# Antibody substitutions at the surface of a FeoC-like regulator

The binder covers a glutamine- and arginine-rich stretch where a helix turns into a strand, along with part of a neighboring strand. This surface belongs to a FeoC-like transcriptional regulator from Pseudomonadota, and the binder is an antibody Fv. All structures and outcomes here come from computation, not experiment.

Target sequence: MILSRLSDTLRQQRRASLDDLATALQAAPEALEAMLATLERKGRVRRLPAGSSCGKSCCACDPKRLQIYEWIEPSGSIS

Starting Fv: VH: QVQLQESGPGLVAPSQSLSITCTVSGFSLTSAYVNWVRQPPGKGLEWLGMISNGGTTSYNSALKSRLSISKDNSKSQVFLKMNSLHTDDTARYYCARENSGALDYWGQGTTLTVSS VL: DIVLTQSPASLSASVGETVTITCRASGNIFNFLAWYQQKQGKSPQLLVYYANKLVDGVPSRFSGSGSGTQYSLKINSLQPEDFGSYYCQHYFTYVYTFGGGTKLEIK

The predicted pose of the binder on its target:
């Protein structure tokens, strides 16, 4: 249930930070990290380098919460 | 040489539907995304939606109940349909090729006037 | 949806001046931002992608910068051909949005 909601969220949005996903799914970031690792091993999600790690007013941001995940569309899914 | 060209009806009555065709050349619709953008007279750009190389679509959240994007890869054509037209839909309509999110080639646009 | 607030809405400047246009996003877009130039009566043209990467053929007097929610386009030593409208656009998610535009006019 939550894993399929996570998958659907990323598939529809394209990209999201861990913080965005935690907010959208009302779930702990640590629980989502385990699920994202599973999706990554299956080749459905990839991690992207952060374009920005922290805003000007926050240098104590947890770097994991800014980690961007991107949905990988299956190749050859033209029909 | 990448080109996109829009063609549409020009003038449509309110409550009717719009159909615009984007004909592309110099690239394959199976290797690129195509976006639709409109610009009302004297106003800014408004993103309408896109279709991926695989046929997945995404739409402007405020307009998505009225929009449909489809394509015919073999004819190199992308189609925009918009239902329930208002006079506020009067604009120049563009199609544009997307390279990883950025719109690197644009058509010349076609003007739609919605007039009662 | 991510809203882009562009400022100023209009700007008058002389040839040879340096100008800066800003784009503020309602949420972090992680440098997934493009800048477009539109000359009057013409289609938009892509200038910058990924916040700071110049498209081949765009003069080096154009530069993009920023991160997070705040981004800028700078034009050094304005030329006559630079006058027109400028738009930012994010592509972090599949629902793209444009800024409201900046009209750059000759003084």
């Amino acid at each position: 249930m939550i894993l399929s909601r996570l998958s659907d969220t990323l598939r529809q949005q394209r990209r999201a930070s861990l913080d965005d996903l935690a907010t959208a799914l009302q779930a702990a970031p640590e629980a989502l990290e385990a699920m994202l690792a599973t999706l990554e091993r299956k080749g459905r999600v990839r991690r992207l380098p952060a374009g920005s790690s922290c805003g000007k007013s926050c240098c104590a941001c947890d770097p994991k919460r800014l980690q961007i995940y991107e949905w990988i569309e299956p190749s050859g899914s033209i029909s | 040489q990448v080109q996109l060209q829009e063609s549409g009806p020009g003038l449509v009555a309110p409550s009717q539907s719009l159909s615009i065709t984007c004909t592309v050349s110099g690239f394959s619709l199976t290797s690129a995304y195509v976006n639709w953008v409109r610009q009302p007279p004297g106003k800014g750009l408004e993103w309408l939606g896109m279709i991926s190389n695989g046929g997945t679509t995404s739409y402007n959240s405020a307009l998505k109940s009225r929009l449909s994007i489809s394509k015919d890869n073999s004819k190199s054509q992308v189609f925009l349909k918009m239902n329930s037209l208002h006079t506020d839909d009067t604009a120049r309509y563009y199609c544009a090729r997307e390279n990883s999110g950025a719109l690197d080639y644009w058509g010349q646009g076609t003007t739609l006037t919605v007039s009662s | 949806d991510i809203v882009l607030t562009q400022s100023p809405a209009s700007l008058s400047a002389s040839v040879g001046e340096t100008v800066t246009i800003t784009c503020r996003a309602s949420g972090n877009i992680f440098n997934f931002l493009a800048w477009y130039q539109q000359k009057q009566g013409k289609s938009p043209q892509l200038l910058v992608y990924y916040a700071n990467k110049l498209v081949d053929g765009v003069p080096s007097r154009f530069s993009g910068s920023g991160s997070g929610t705040q981004y800028s386009l700078k034009i050094n030593s304005l030329q006559p051909e630079d006058f027109g409208s400028y738009y930012c656009q994010h592509y972090f998610t599949y629902v793209y949005t444009f800024g409201g535009g900046t009209k750059l006019e000759i003084k």

Numbering is sequential along each chain, rather than by an antibody scheme. Binder residues carry VH or VL, and unprefixed residues are the target's. Each mutant is compared with the parent, the best design up to that point.

At the start, VH E98 forms a salt bridge with R14, which also hydrogen-bonds to VL Y96. VL F30, VL F32, VL F92 and VL Y94 lie against the stretch from R14 to S17 and the nearby I68.

## 1. VH S52→A, VH S58→E, VL T93→S

With VH S52→A and VH S58→E in CDR-H2 and VL T93→S in CDR-L3, the mutant ranks worse. Neither original serine has a persistent target contact, and VL T93 only grazes Q13, R14 and R15. The mutant has no reliably modelled binding mode, and these sparse contacts do not explain why.

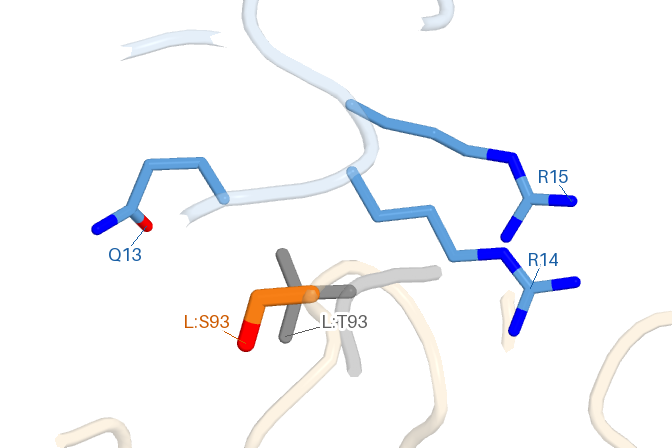
VL T93→S beside Q13, R14 and R15, with the old side chain gray, the new one orange and target residues blue. Dashes in these pictures mark polar contacts in a single prediction; only those that persist from model to model count as bonds in the text.

## 2. VH S100→V, VL F30→Y, VL F92→K

Combining VH S100→V (CDR-H3), VL F30→Y (CDR-L1) and VL F92→K (CDR-L3) gives a predicted loss. In the parent, VH S100 brushes R14 and VL F30 rests on S17 and I68. VL F92 covers R15, A16 and I68 while its backbone hydrogen-bonds to R15. The mutant's placement is uncertain. Lysine plausibly suits neither the nonpolar patch nor the adjacent arginine, but its effect is not isolated.

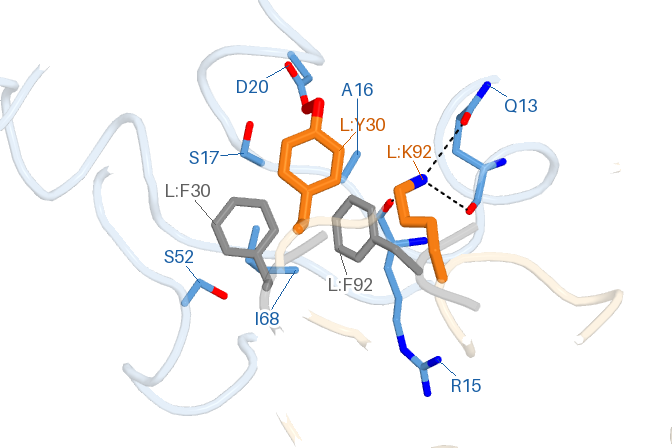
VL F92→K and VL F30→Y near R15, A16, S17 and I68.

## 3. VH S58→E

VH S58→E alone, in CDR-H2, is predicted to bind more weakly. The serine has no lasting contact with the target, yet glutamate leaves the complex poorly defined. Contacts offer no explanation, although this substitution could by itself account for the loss in mutant 1.

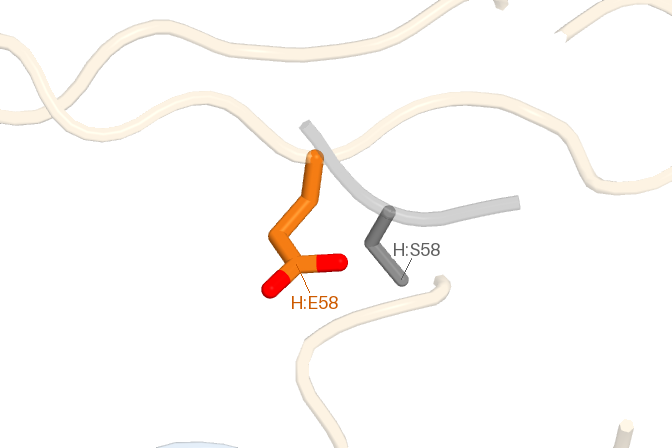
VH S58→E, with no target residue close enough to be drawn.

## 4. VL F32→Q

The CDR-L1 substitution VL F32→Q ranks worse. Phenylalanine lies against R15, and with glutamine no dependable arrangement emerges. An aromatic face can support both the aliphatic stem and the charged tip of arginine, which a flexible amide probably does less well.

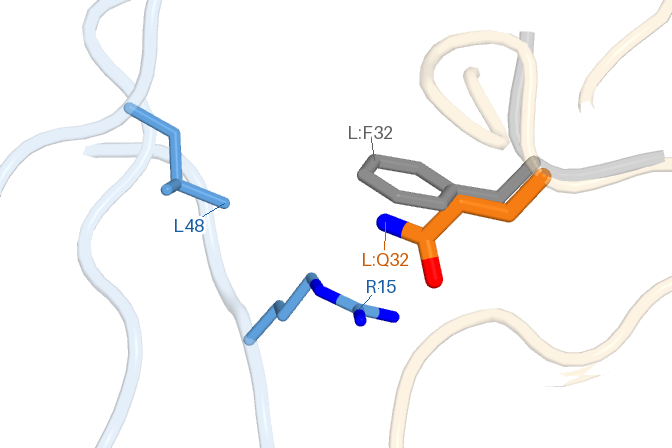
VL F32→Q, laid onto the parent's pose, beside R15 and L48.

## 5. VL N31→Y, VL F32→R, VL Y94→K

A predicted loss follows VL N31→Y and VL F32→R in CDR-L1 with VL Y94→K in CDR-L3. VL N31 has no regular target partner, but the parent's rings at VL 32 and VL 94 lie on R15 and R14, respectively. VL Y94 also hydrogen-bonds to Q13, backbone to backbone. The mutant cannot be placed reliably, perhaps because positive charges replace rings beside the arginines.

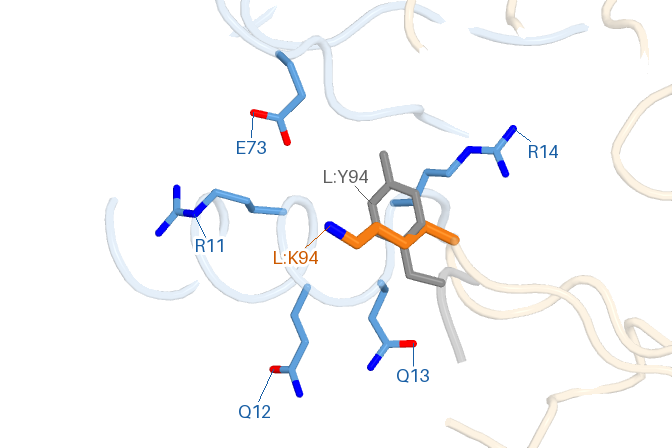
VL Y94→K near Q13, R14 and E73.

## 6. VL F30→I

VL F30→I, in CDR-L1, is predicted to bind more weakly. The original ring spans S17 and I68, whereas the isoleucine mutant has no well-defined binding mode. Hydrophobicity alone seems insufficient here, and the reach and flat shape of phenylalanine may matter.

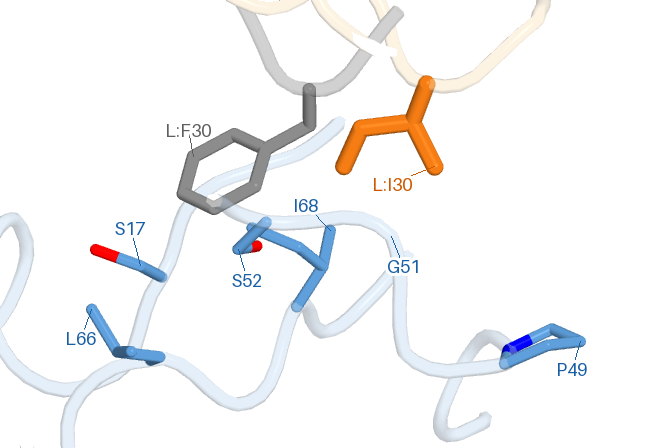
VL F30→I near S17, L66 and I68.

## 7. VL F32→E, VL T93→Q, VL Y96→E

The mutant carrying VL F32→E (CDR-L1), VL T93→Q and VL Y96→E (both CDR-L3) ranks worse. It removes the ring against R15, alters a marginal contact at VL 93 and replaces the tyrosine that hydrogen-bonds to R14. No trustworthy complex results, suggesting that complementary charge is not enough to replace aromatics around these arginines. The starting design remains the parent.

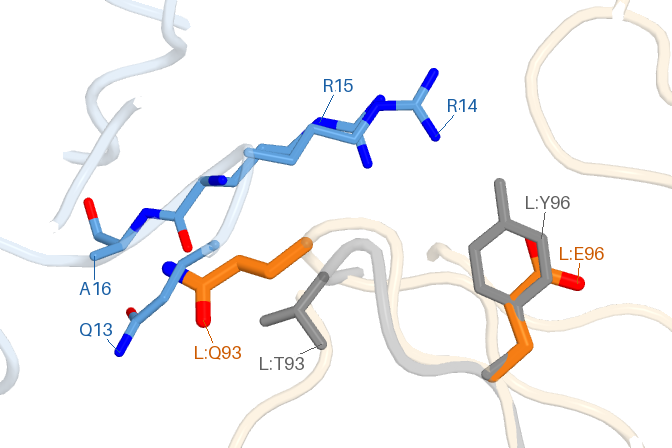
VL T93→Q and VL Y96→E, laid onto the parent's pose, near Q13, R14, R15 and A16.

## 8. VH E98→D, VL Y94→F, VL V95→P

VH E98→D in CDR-H3, with VL Y94→F and VL V95→P in CDR-L3, gives a large predicted gain. The shorter aspartate keeps the salt bridge to R14. VL F94 retains the backbone hydrogen bond with Q13 and now lies against Q13 as well as R14. Neither valine nor proline at VL 95 has a steady target contact, though proline may stiffen the loop.

The binder shifts on the target. VH Y33 now meets R14 and E73, and VH S52 hydrogen-bonds to E73, while VL F92 loses its backbone bond to R15. This added VH involvement may explain the gain, which cannot be assigned to one substitution. The mutant becomes the parent.

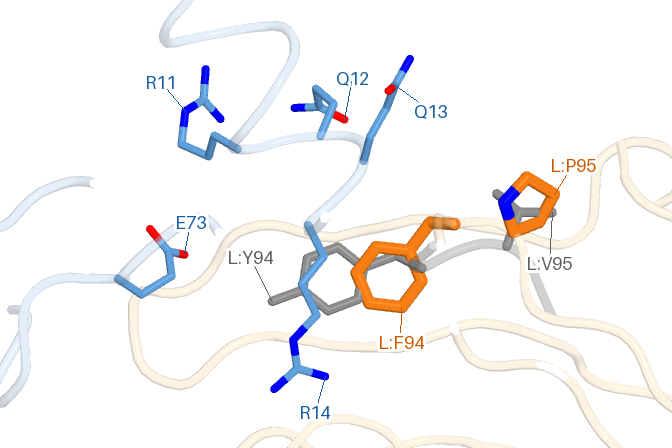
VL Y94→F and VL V95→P near Q13, R14 and E73.

## 9. VH G54→V, VH S100→P, VL F32→L

VH G54→V (CDR-H2), VH S100→P (CDR-H3) and VL F32→L (CDR-L1) together rank far worse. In the new parent, VH G54 skims E73 and P74, the VH S100 backbone hydrogen-bonds to R15, and VL F32 contacts R15, L48 and I68. The mutant's position is unresolved. Valine and proline restrict the backbone and leucine lacks an aromatic face, so any of them could contribute.

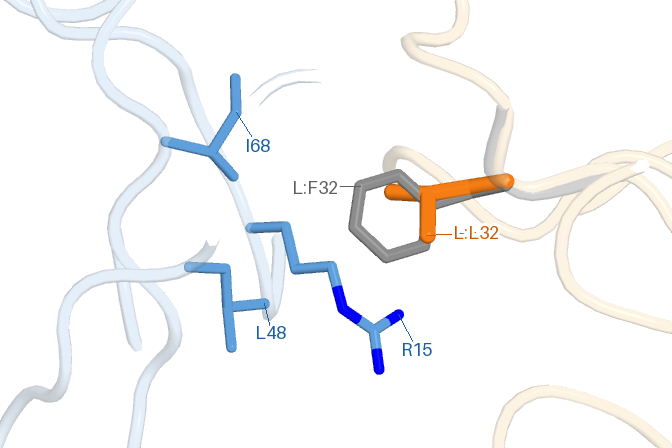
VL F32→L, laid onto the parent's pose, beside R15, L48 and I68.

## 10. VL Y50→F

VL Y50→F, in CDR-L2, ranks about level with the parent. Removing the hydroxyl gives up a hydrogen bond to the P49 backbone, and the ring settles against G51 instead. The bond appears dispensable, or the new contact offsets it. The parent keeps tyrosine.

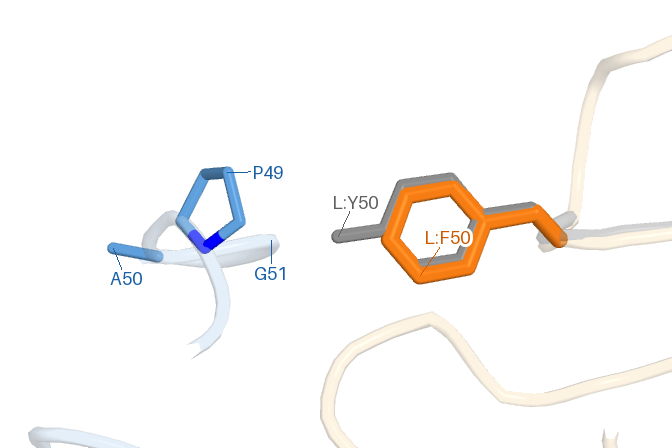
VL Y50→F beside P49, A50 and G51.

## 11. VL N31→F, VL F92→L, VL F94→Y

A large predicted loss accompanies VL N31→F in CDR-L1 with VL F92→L and VL F94→Y in CDR-L3. VL 31 goes from grazing G51 to resting on A50, and VL Y94 keeps the phenylalanine's contacts while adding a hydrogen bond to R14. VL L92, however, only brushes Q13, R15 and I68, where phenylalanine sat firmly on R15, A16 and I68. That thinner coverage is the likeliest cause, though it is not tested alone.

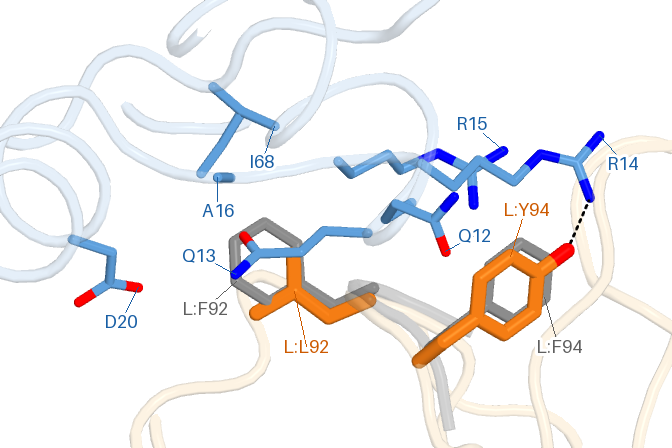
VL F94→Y and VL F92→L near Q13, R14, R15, A16 and I68.

## 12. VH S52→A

VH S52→A, in CDR-H2, is predicted to bind more tightly. Alanine gives up the serine's hydrogen bond to E73 but stays against that residue, and the VH T56 backbone gains a hydrogen bond to it. Removing the hydroxyl may let the loop fit better around the glutamate. Mutant 1 held the same substitution, but with other changes and in a parent where VH 52 did not engage E73. The alanine is carried forward.

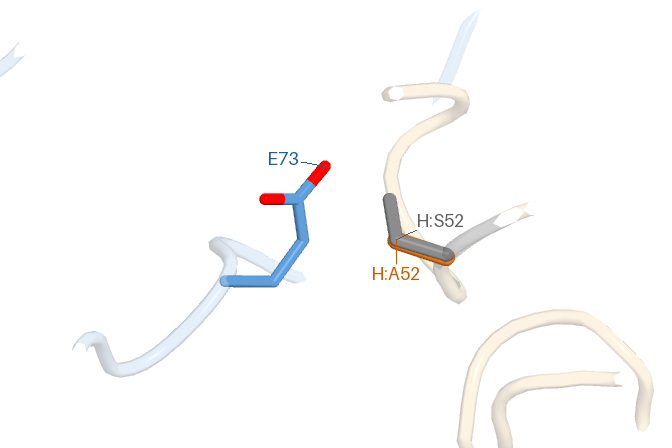
VH S52→A beside E73.

## 13. VH T30→Y, VH G101→L, VL T93→S

VH T30→Y (CDR-H1), VH G101→L (CDR-H3) and VL T93→S (CDR-L3) yield a predicted gain. VH 30 only skims S75 before and after, and VH 101 loses its faint contact with R14 and R15. VL 93 exchanges hydrogen bonds to the Q13 and R15 backbone for packing against Q13.

Elsewhere, VH S100 gains a hydrogen bond to R14 and VL F92 recovers its backbone bond to R15, while VL F30 leaves L66 and VL F32 leaves I68. The benefit may be indirect, through a better fit around the arginines. All three substitutions pass into the parent, with their separate contributions unknown.

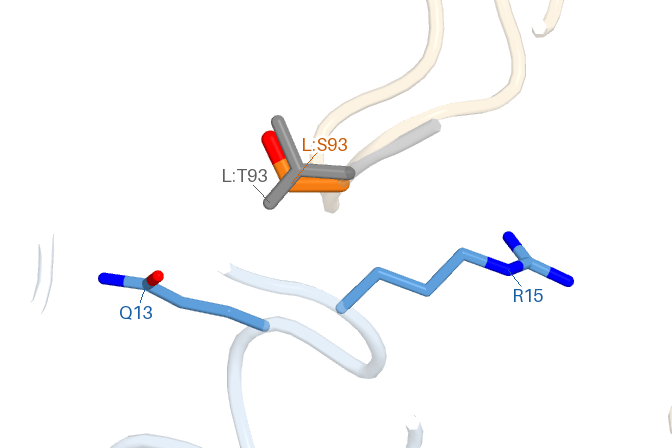
VL T93→S beside Q13 and R15.

## 14. VL Y91→D, VL F92→S, VL Y96→E

Changing CDR-L3 with VL Y91→D, VL F92→S and VL Y96→E ranks far worse. The parent hydrogen-bonds to R15 through the backbone of VL Y91 and VL F92, and to R14 through VL Y96. VL F92 also covers R15, A16 and I68. No credible complex is modelled for the mutant. Stripping out the rings probably costs both packing and the loop shape that positions those backbone groups.

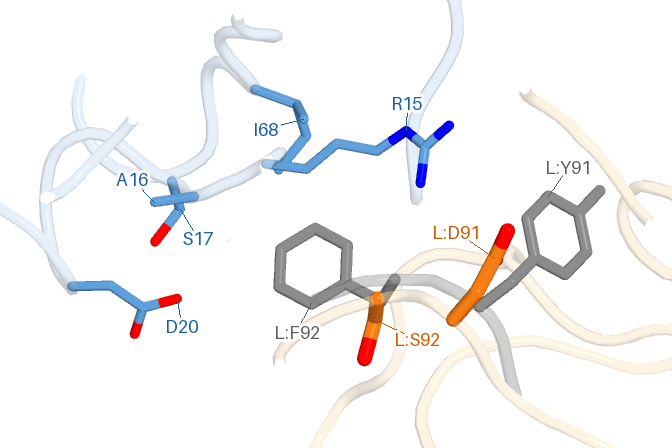
VL F92→S and VL Y91→D, laid onto the parent's pose, near R15, A16 and I68.

## 15. VH Y33→E, VH T56→W, VL Y50→A

With VH Y33→E (CDR-H1), VH T56→W (CDR-H2) and VL Y50→A (CDR-L2), the Fv is predicted to bind much more weakly. VH 33 trades its packing against R14 and E73 for a salt bridge to R14, while VH D98 and VH S100 lose their bonds to that arginine. Tryptophan touches R11, Q12 and E73 but lacks the threonine's hydrogen bonding to E73, and VH N53 stops packing there too.

VL 50 loses its slight contact with A50 and G51, and VL F30 regains L66. The new contacts seem a poor exchange for the polar network around R14 and E73.

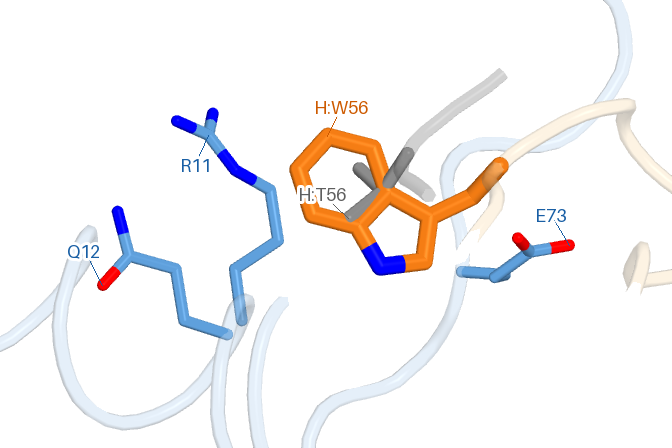
VH T56→W beside R11, Q12 and E73.

## 16. VL F92→W

VL F92→W, in CDR-L3, leaves the ranking essentially unchanged. Tryptophan still covers R15, A16 and I68, but the backbone bond to R15 disappears and VL F30 comes away from S17. The site seems to accommodate a larger aromatic without benefiting from it, and phenylalanine stays.

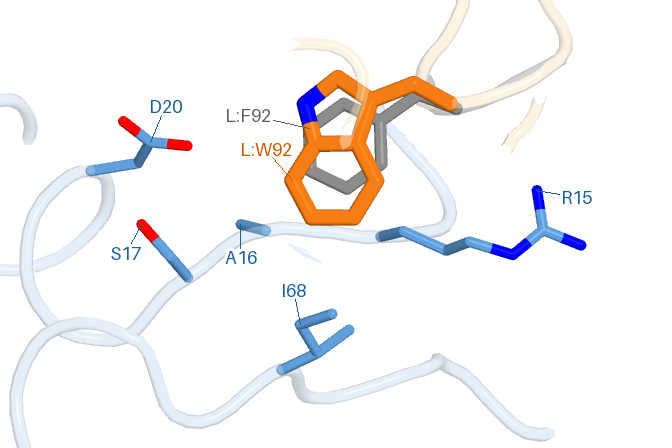
VL F92→W near R15, A16, S17 and I68.

## 17. VH D98→P, VH S100→I, VL F32→L

VH D98→P and VH S100→I in CDR-H3, with VL F32→L in CDR-L1, produce a large predicted loss. In the parent, VH D98 forms the salt bridge to R14, VH S100 hydrogen-bonds to R14 and through its backbone to R15, and VL F32 lies on R15 and L48. The mutant cannot be positioned with any certainty, plausibly because both arginines lose side-chain partners at once.

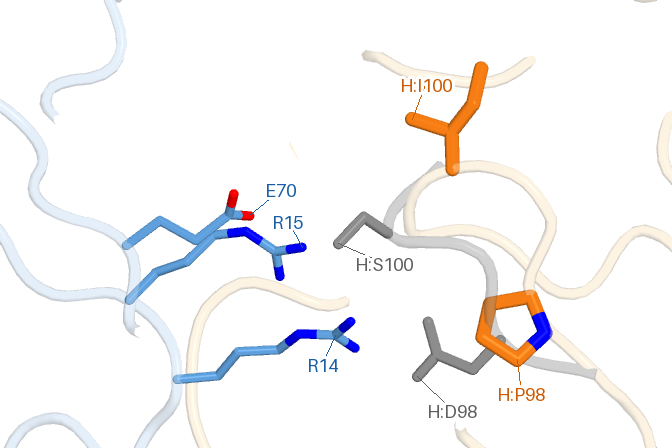
VH S100→I and VH D98→P, laid onto the parent's pose, near R14, R15 and E70.

## The final design and what the target wants

Mutant 13 is the best overall. It ranks far better than the start, and its interface is modelled with confidence. It carries VH T30→Y, VH S52→A, VH E98→D, VH G101→L, VL T93→S, VL Y94→F and VL V95→P.

Final Fv: VH: QVQLQESGPGLVAPSQSLSITCTVSGFSLYSAYVNWVRQPPGKGLEWLGMIANGGTTSYNSALKSRLSISKDNSKSQVFLKMNSLHTDDTARYYCARDNSLALDYWGQGTTLTVSS VL: DIVLTQSPASLSASVGETVTITCRASGNIFNFLAWYQQKQGKSPQLLVYYANKLVDGVPSRFSGSGSGTQYSLKINSLQPEDFGSYYCQHYFSFPYTFGGGTKLEIK

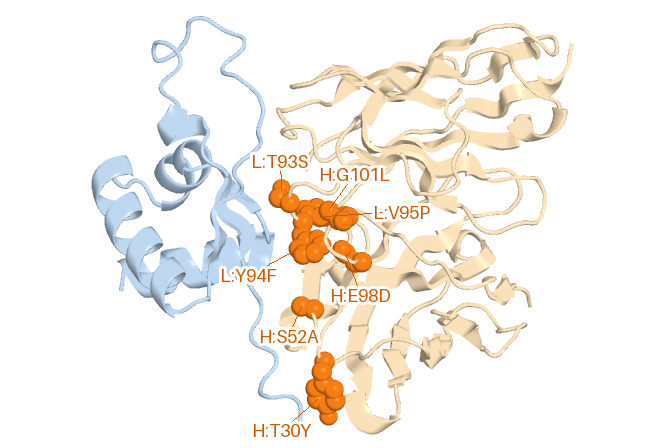
The final complex, with the target pale blue, the binder pale orange and side chains that differ from the start as orange spheres.

The predictions favor a binder built around R14 and R15. For R14, they favor a carboxylate at VH 98, hydrogen-bonding side chains at VH S100 and VL Y96, and rings at VH Y33 and VL F94. R15 takes the aromatic faces of VL F32 and VL F92, with backbone hydrogen bonds from VH S100, VL Y91 and VL F92. The backbone of VL F94 anchors Q13.

Over A16, S17 and I68, the models prefer phenylalanine at VL 30 and either phenylalanine or tryptophan at VL 92. Around E73, they favor alanine at VH 52, with VH N53 and VH T56 supplying hydrogen bonds.

The predictions argue against isoleucine at VL 30, glutamate at VH 58 and loss of the ring at VL 32. Combined substitutions also caution against nonpolar side chains at VH 100 and against replacing the aromatics around the arginines with charged residues, even those of complementary charge.